# Fitting a minibinder to the surface of FliW

The surface that our binder covered was made mostly of loops, with a few helical residues and a little strand, and it offered both hydrophobic side chains and exposed glutamates. It belonged to FliW, a flagellar assembly protein from Bacillaceae.

The target sequence: MLIQTSMFGEMTIEENDIILFPEGIPGFLEEKQFVIIPISEESPFLVLQSITSKEVTFVMINPFLFYPNYDITLPESAVSLLRLKKPEEALVYSIVVVKQPLNQSTVNLQAPIIIHPSEKLGKQVVLNDPRYQVKTPLILPQRKVSNG

The starting minibinder, 93 residues long: MEKLSDVLKSFAFLKLHQEISGENKEDYKKLVEYIRKIIKEMKKRGFSKEEIEKFKVDLLYFLIENDDEETFEEFLKSEKLKKFVEKALKEKQ

Structure prediction before any mutation:
């Protein structure tokens, strides 16, 4: 099927690529159908794109690769809605607010996007964990001063 | 603009961005081609998908840390980039 995207223009997707967000996403409750598009082979960034509204698009990363100590526990309501039976079934992404220069960009670690890839279900889950903030630096200062 | 931060923005939006990423299209193209060669070599050496994704993140950090007064052409020829790549490829072998 043919969709319009903000970043890539017109794209063809298959119906089994569509991820259903039964509750939408906070601030976008009527947007229920999304696709995940890797930006390119060379990039660690992905896009969560509404299939119905081209302007509704979110840049994302895999937070475990950027923040090795990131450790989440999903509330039971999210586990039930997503039909998760085991933790390893879930894919986890974090929304990035991209800034210029890029080192001013932030990542929402408080409210990850959780996906069941087989059930094609998704939800933005707000965590009750004080360790994780909505505006976490994409590039942590400590990495700059480490033994590299 | 010739800074690595502009290159990283283009890297993120490669498909769209001759008009958005600035005026150094050939430099962006050279970076993309360089990274693709490294990824192809990593696949040939048996790096897992997860190891390649980690490399992309490590490369992003490296590029941001080296976004200083260097031109992009000086960066591509630099020993620090060469050492970074050699370290990444050596970890499998």
């Amino acid at each position: 099927m043919l969709i319009q995207t903000s970043m890539f223009g017109e794209m063809t997707i298959e119906e089994n690529d569509i991820i259903l967000f039964p509750e939408g996403i906070p601030g976008f409750l009527e947007e229920k159908q999304f696709v995940i598009i890797p930006i390119s082979e060379e990039s660690p960034f992905l896009v969560l794109q509404s299939i119905t509204s081209k302007e509704v698009t979110f840049v994302m990363i895999n937070p475990f690769l950027f923040y090795p100590n990131y450790d989440i526990t999903l509330p039971e309501s999210a586990v039930s809605l997503l039909r998760l039976k085991k933790p390893e079934e879930a894919l986890v992404y974090s929304i990035v607010v991209v800034k210029q220069p890029l080192n001013q960009s932030t990542v929402n670690l408080q409210a990850p996007i959780i996906i069941h890839p087989s059930e094609k279900l998704g939800k933005q889950v707000v965590l009750n964990d004080p360790r994780y903030q909505v505006k976490t630096p994409l590039i942590l200062p400590q990495r700059k001063v480490s033994n590299g | 603009m010739e800074k690595l931060s502009d290159v990283l923005k283009s890297f993120a939006f490669l498909k769209l961005h001759q008009e958005i990423s600035g005026e150094n299209k050939e430099d962006y193209k050279k970076l993309v081609e360089y990274i693709r060669k490294i990824i192809k070599e990593m696949k040939k050496r048996g790096f897992s998908k997860e190891e390649i994704e980690k490399f992309k993140v490590d490369l992003l950090y490296f590029l941001i840390e080296n976004d200083d007064e260097e031109t992009f052409e000086e960066f591509l020829k630099s020993e620090k980039l060469k050492k970074f790549v050699e370290k990444a490829l050596k970890e499998k072998q």

Every structure here was computed, so please take each effect on binding as a prediction, never a measurement. Each candidate was made by mutating the template, meaning the best binder up to that point.

## The acidic loop and the basic tail

Our first candidate, p.Phe11Ala/p.Lys56Gln, left us a much weaker predicted binder. Binder Phe11 had rested against target Glu42 and Ser43, while binder Lys56, in helix 3, had hydrogen-bonded to the backbone of target Glu41 and lain along Glu42 and Pro44. Both mutations plausibly loosened the hold on this acidic loop, by removing a ring and a positive charge. No reliable complex emerged, and the template stayed.

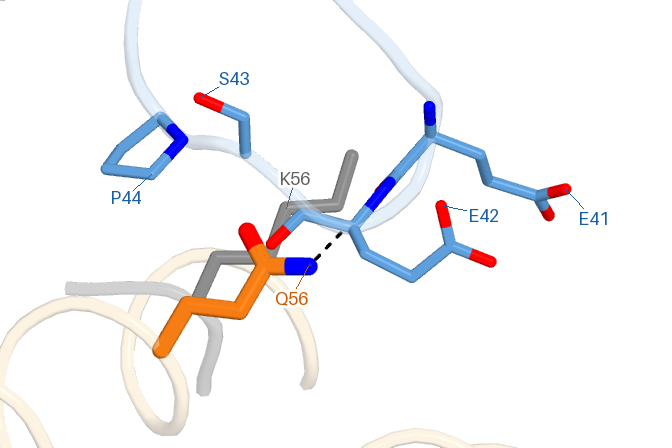
Here is p.Lys56Gln near target Glu41 to Pro44, with the old side chain gray, the new one orange and target residues blue. These views use one predicted model apiece and draw its polar contacts as dashes; the text follows the consensus of the predictions, so the two can differ.

The computed outcome of p.Lys56Arg/p.Asp58Gly was a less stable complex, with no dependable geometry. Arginine kept the charge at binder position 56, but its broad tip may have suited the target Glu41 backbone poorly. Glycine, meanwhile, removed the carboxylate that had paired with target Arg143 and may have softened helix 3.

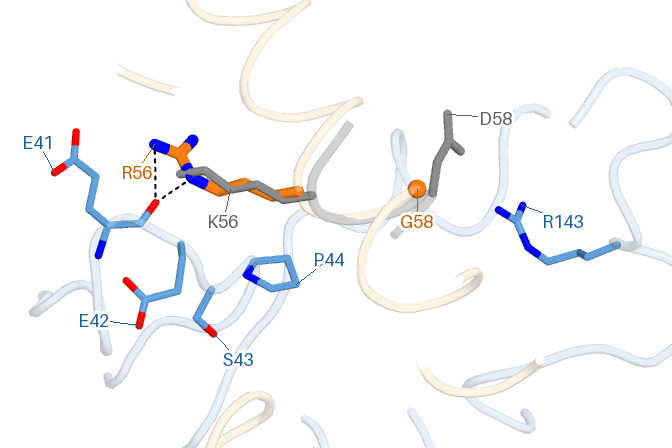
The mutations p.Lys56Arg/p.Asp58Gly appear with target Glu41 to Pro44 and Arg143.

All told, the p.Lys9Glu/p.Glu65Arg candidate was predicted to bind more weakly. Binder Lys9 had only grazed target Gln100, and binder Glu65 had skimmed Arg143 and Lys144 in the target's tail. An arginine might have been repelled by that basic stretch, although the candidate's placement was too uncertain to tell.

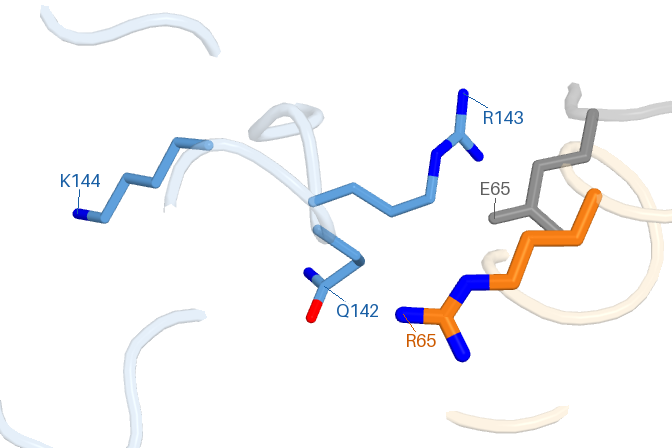
This view shows p.Glu65Arg beside target Gln142, Arg143 and Lys144.

Next the binder was changed by p.Ile35Leu/p.Lys56Leu, and what followed for modelled binding was severe impairment. Both original side chains had leaned on target Glu42. Leucine at binder position 56 could neither donate lysine's hydrogen bond nor complement the loop's charge, a plausible cost, but there was no trustworthy complex to inspect. The starting design remained the template.

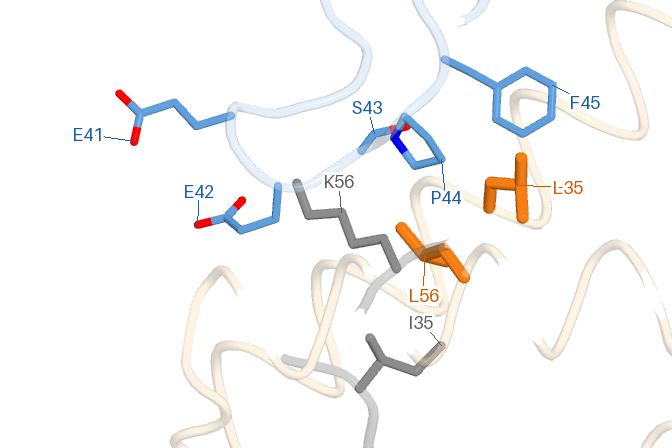
The pair p.Ile35Leu/p.Lys56Leu is drawn against target Glu41 to Phe45.

## Around the target's aromatic patch

The mutations p.Leu14Pro/p.Tyr61Phe left us a stronger predicted binder. In the binder loop after helix 1, Leu14 had hardly reached target Glu42, whereas proline settled against target Ile39. In helix 3, phenylalanine kept tyrosine's contacts with target Phe66 and Ile139, but gave up Arg143 and the hydrogen bonds to the Phe66 and Leu138 backbone. Binder Lys9 also gained target Val98. Better nonpolar contact or a stiffer loop may have outweighed the losses, and both mutations entered the template.

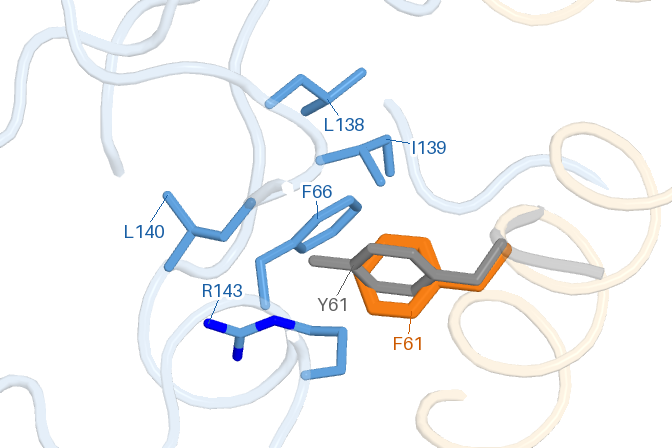
Here p.Tyr61Phe sits among target Phe66, Leu138, Ile139, Leu140 and Arg143.

The computed outcome of p.Ala12Phe was a more stable complex. Alanine, in binder helix 1, had touched target Phe45 and Val98; phenylalanine spread across Ser43, Pro44 and Phe45, and its backbone hydrogen-bonded to Ser43. Its neighbours shifted too: binder Phe11 traded target Ser43 and Phe45 for Glu42, binder Phe13 gained target Ile39 and Phe45, and binder Lys9 lost target Val98. The larger ring probably filled this surface better, and it was carried forward.

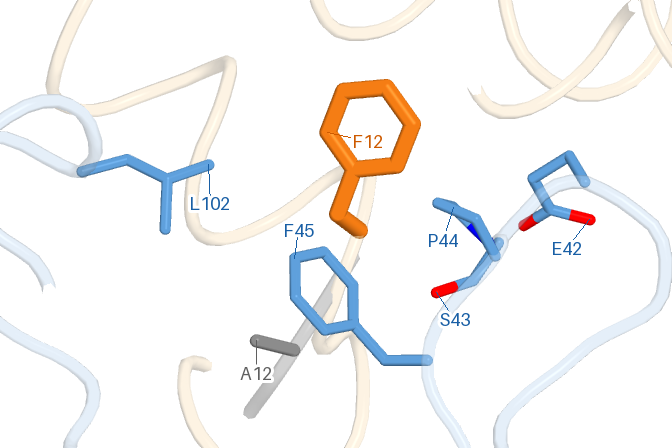
With the old binder laid onto the new pose, p.Ala12Phe is shown by target Glu42 to Phe45 and Leu102.

Taken together, p.Phe12Leu/p.Leu60Arg gave a candidate expected to bind far more weakly, and one that could not be placed reliably. It lost the ring we had just gained, and put a charge where binder Leu60 had nestled against target Phe45 and Phe66. Either change could have spoiled this hydrophobic patch.

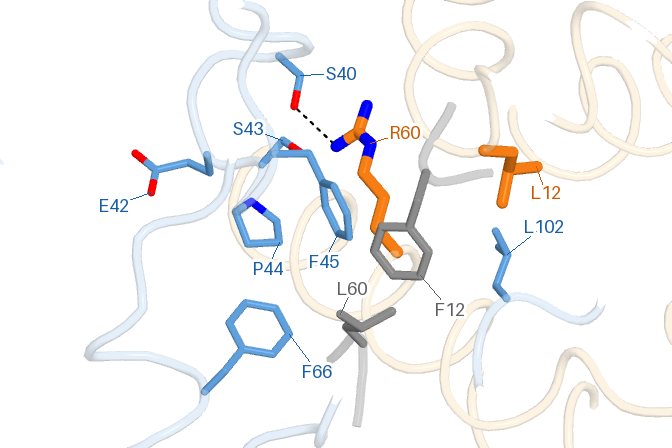
The pair p.Phe12Leu/p.Leu60Arg appears with target residues including Pro44, Phe45, Phe66 and Leu102.

When the binder was changed by p.Ile35Val/p.Glu69Lys, what followed was essentially no net effect on predicted binding. Valine, in helix 2, met target Glu42 more fully than isoleucine had, while binder loop position 69 made no lasting target contact with either charge. Neither mutation was kept from this candidate.

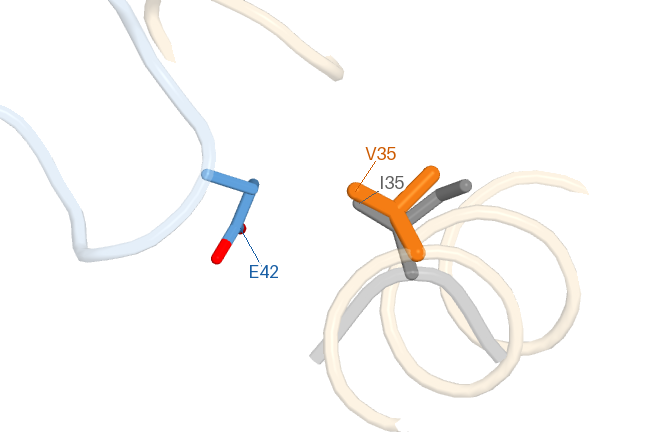
This view shows p.Ile35Val next to target Glu42.

The pair p.Val57Glu/p.Glu65Asp left a far weaker binder in the prediction, without a credible bound arrangement. Binder Val57 had sat against target Leu65 and Phe66, where a carboxylate would probably have been costly to bury. Shortening binder Glu65 may also have disturbed its contact with target Lys144.

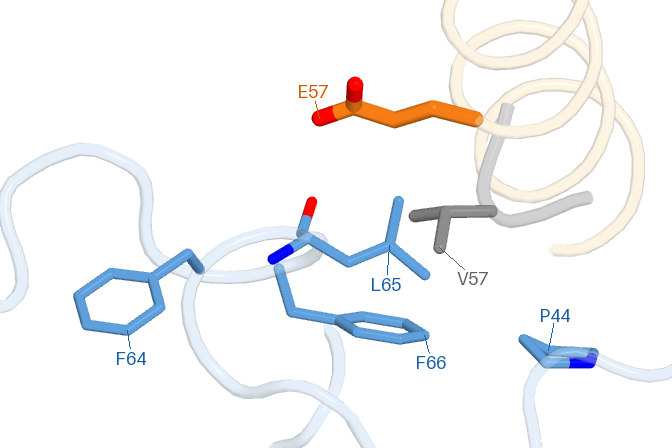
Here p.Val57Glu faces target Pro44, Phe64, Leu65 and Phe66.

For p.Phe11Tyr/p.Val57Phe, the modelled outcome was a greatly destabilized complex whose contacts could not be trusted. Binder position 57 stayed hydrophobic, but a ring may have been too bulky against target Leu65 and Phe66. The hydroxyl added at binder position 11, beside target Glu42, was another possible cause.

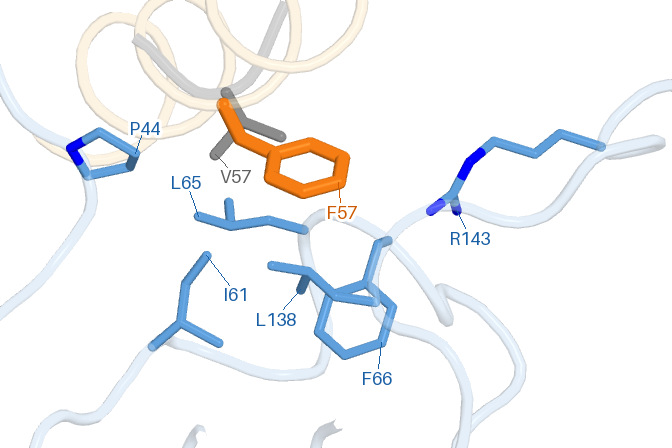
The mutation p.Val57Phe is drawn with target residues including Pro44, Leu65 and Phe66.

## Helix 1 and the loop beyond it

Overall, the p.Phe13Leu/p.Ile35Asp candidate was predicted to bind much more weakly, and found no convincing position. Binder Phe13 had reached from its loop to target Ile39, Phe45, Val59, Val98 and Leu102, a span that leucine may have failed to cover. Aspartate also brought a negative charge near target Glu42.

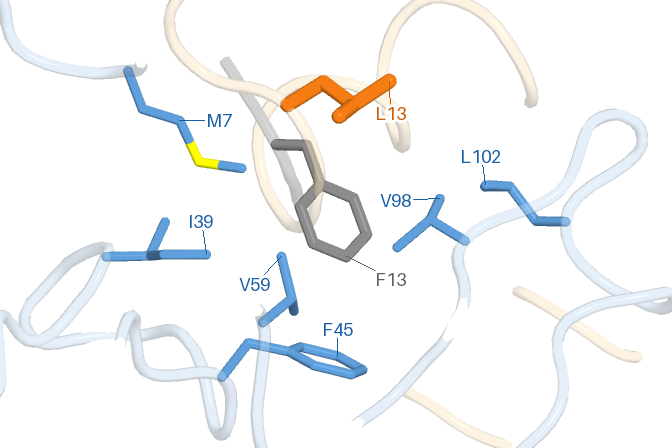
Here p.Phe13Leu lies among target Met7, Ile39, Phe45, Val59, Val98 and Leu102.

The binder was then changed by p.Ser5Pro, and computed binding was impaired. Serine's faint contact from helix 1 to target Gln100 disappeared, and farther away binder Ile64 lost target Asn103. These small changes did not clearly explain the result.

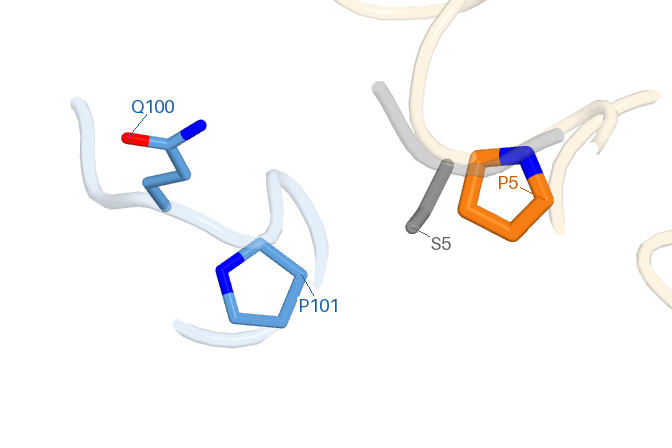
This view shows p.Ser5Pro near target Gln100 and Pro101.

The mutations p.Ser5Ile/p.Phe13Met left us a weaker predicted binder. Methionine merely brushed target Ile39, where the ring had engaged a whole hydrophobic cluster, and binder Phe12 lost its hydrogen bond to target Ser43. As with proline, binder position 5 had no steady partner and binder Ile64 lost target Asn103, so giving up serine may have mattered too.

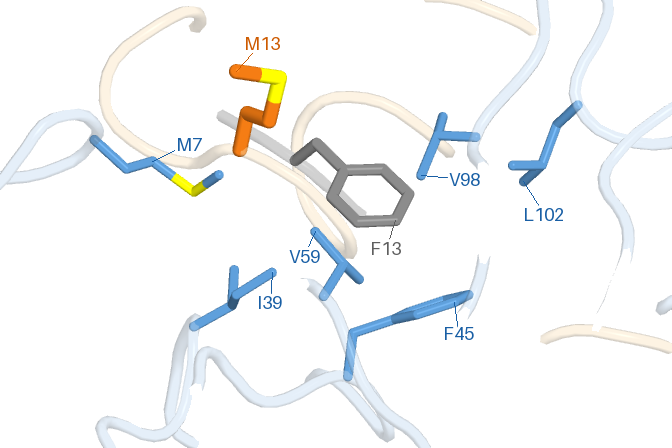
The mutation p.Phe13Met appears with target Met7, Ile39, Phe45, Val59, Val98 and Leu102.

## The target's N-terminal loop and the contacts of helices 2 and 3

The predicted outcome of p.Lys15Trp/p.Glu53Phe was a far less stable complex. Binder Lys15 had lain against target Met7 and Phe8, and binder Glu53 had just skirted target Pro44 and Leu65. Big rings may have crowded these sites, though no reliable structure was available to confirm it.

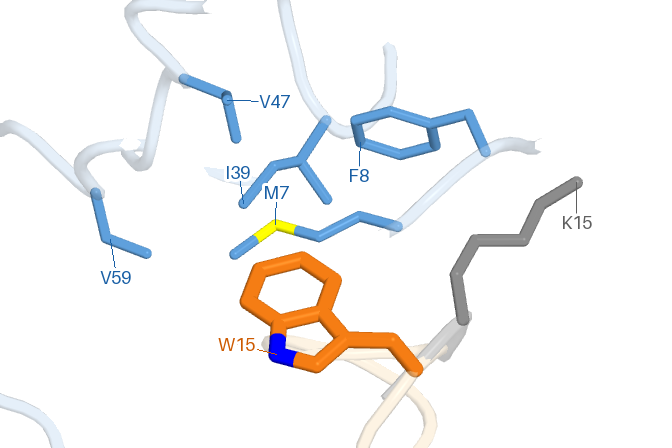
Here p.Lys15Trp is shown with target Met7, Phe8, Ile39, Val47 and Val59.

All told, the p.Lys56Tyr candidate was expected to bind far more weakly, and its placement was unresolved. This mutation isolated the binder lysine, which had run along target Glu42, Ser43 and Pro44 and hydrogen-bonded to the Glu41 backbone. Candidates carrying glutamine, arginine or leucine here had also lost ground, suggesting that the loop favored a slender chain ending in an amine.

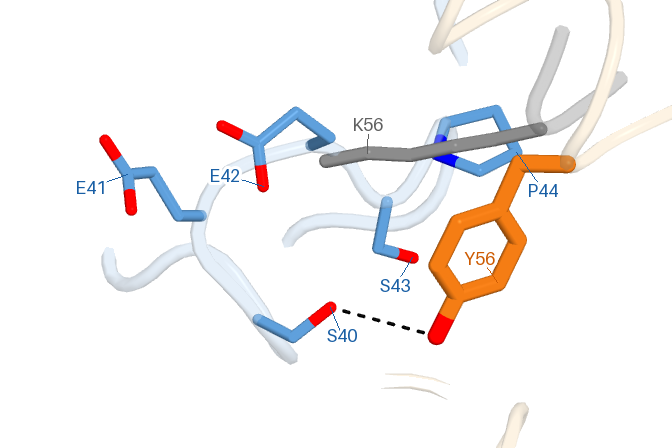
The mutation p.Lys56Tyr is drawn beside target Ser40 to Pro44.

The binder was changed by p.Lys9Met/p.Lys15Pro, and what followed for modelled binding was enhancement. Methionine made fuller contact with target Val98 and Gln100 than lysine had, proline retained target Met7 and Phe8, and binder Ile64 gained target Leu102. A nonpolar chain on helix 1 or a more rigid loop could each have helped. Both mutations joined the template.

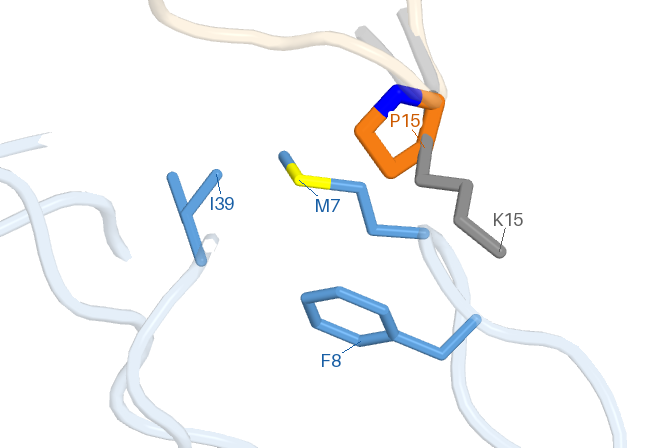
This view shows p.Lys15Pro against target Met7, Phe8 and Ile39.

The pair p.Ile35Val/p.Lys54Gln left us a stronger predicted binder, which became the template. Glutamine kept lysine's contact with target Leu65 and added a hydrogen bond to its backbone, while valine again closed on target Glu42. Binder Val32 also gained that glutamate, binder Lys43 formed a salt bridge with target Glu41, and target Leu102 passed from binder Phe13 to Phe12. Valine's earlier neutral showing pointed toward glutamine as the cause, but the template and accompanying mutation had been different then.

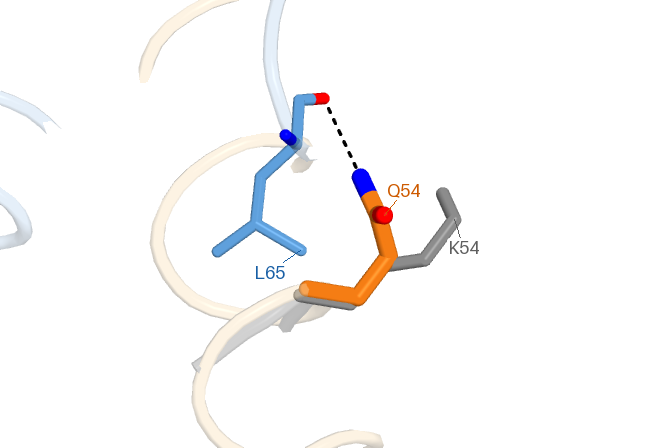
Here p.Lys54Gln is shown beside target Leu65.

For p.Glu2Asp/p.Val32Arg, the computed outcome was a destabilized complex, so the template stayed. Binder position 2 had no steady target contact before or after. Arginine touched target Glu42 as valine had, without gaining a salt bridge, and target Leu102 slipped back from binder Phe12 to Phe13. The contacts offered no clear cause.

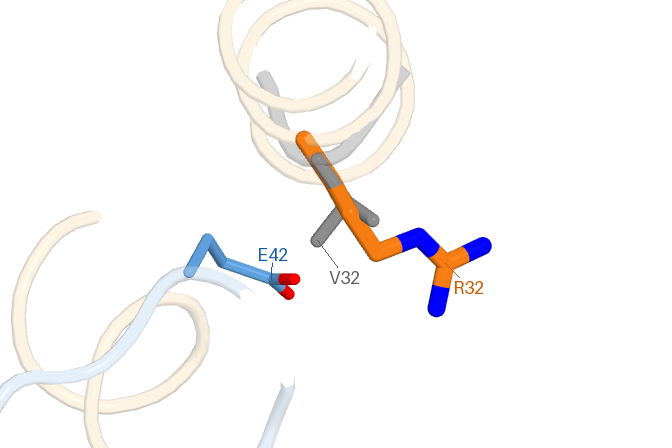
The mutation p.Val32Arg appears next to target Glu42.

## The whole interface

The best design carried p.Lys9Met/p.Ala12Phe/p.Leu14Pro/p.Lys15Pro/p.Ile35Val/p.Lys54Gln/p.Tyr61Phe. It was predicted to bind far better than the start, through a confidently modelled interface.

Its sequence: MEKLSDVLMSFFFPPLHQEISGENKEDYKKLVEYVRKIIKEMKKRGFSKEEIEQFKVDLLFFLIENDDEETFEEFLKSEKLKKFVEKALKEKQ

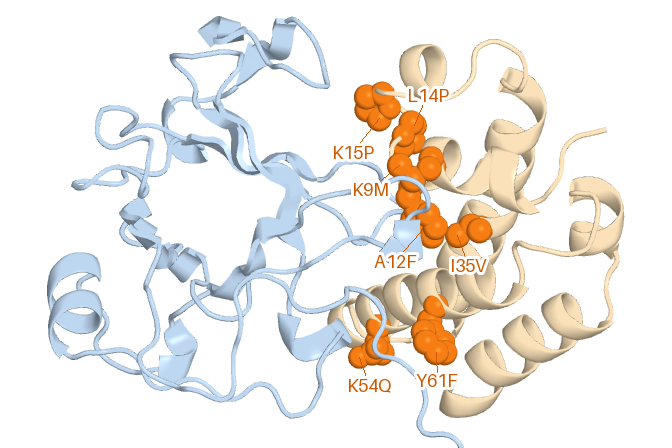
The whole final complex shows the target in pale blue and the binder in pale orange, with side chains that differ from the start as orange spheres.

So what did FliW want from a binder? The predictions favored a hydrophobic centre, with binder Phe12 and Phe13 around target Phe45, and aliphatic binder Val57 and Leu60 against target Phe66. Around it, binder Phe61 and Ile64 covered target Ile139, binder Met9 reached target Gln100 and Leu102, and prolines at binder positions 14 and 15 lay by target Ser40, Met7 and Phe8.

At the target's acidic Glu41 and Glu42, they favored keeping binder Lys56 with its hydrogen bond to the backbone, supported by salt bridges from binder Arg36 and Lys43 and by compact nonpolar residues at binder positions 32 and 35. Binder Gln54 supplied an amide for the backbone of target Leu65.

The predictions disfavored replacing binder Lys56 or Ser5. Less certainly, because the mutations came in pairs, they also argued against losing the binder's rings at 11, 12 and 13, putting charges at 32, 35, 57 or 60, and adding bulky aromatics at 15, 53 or 57.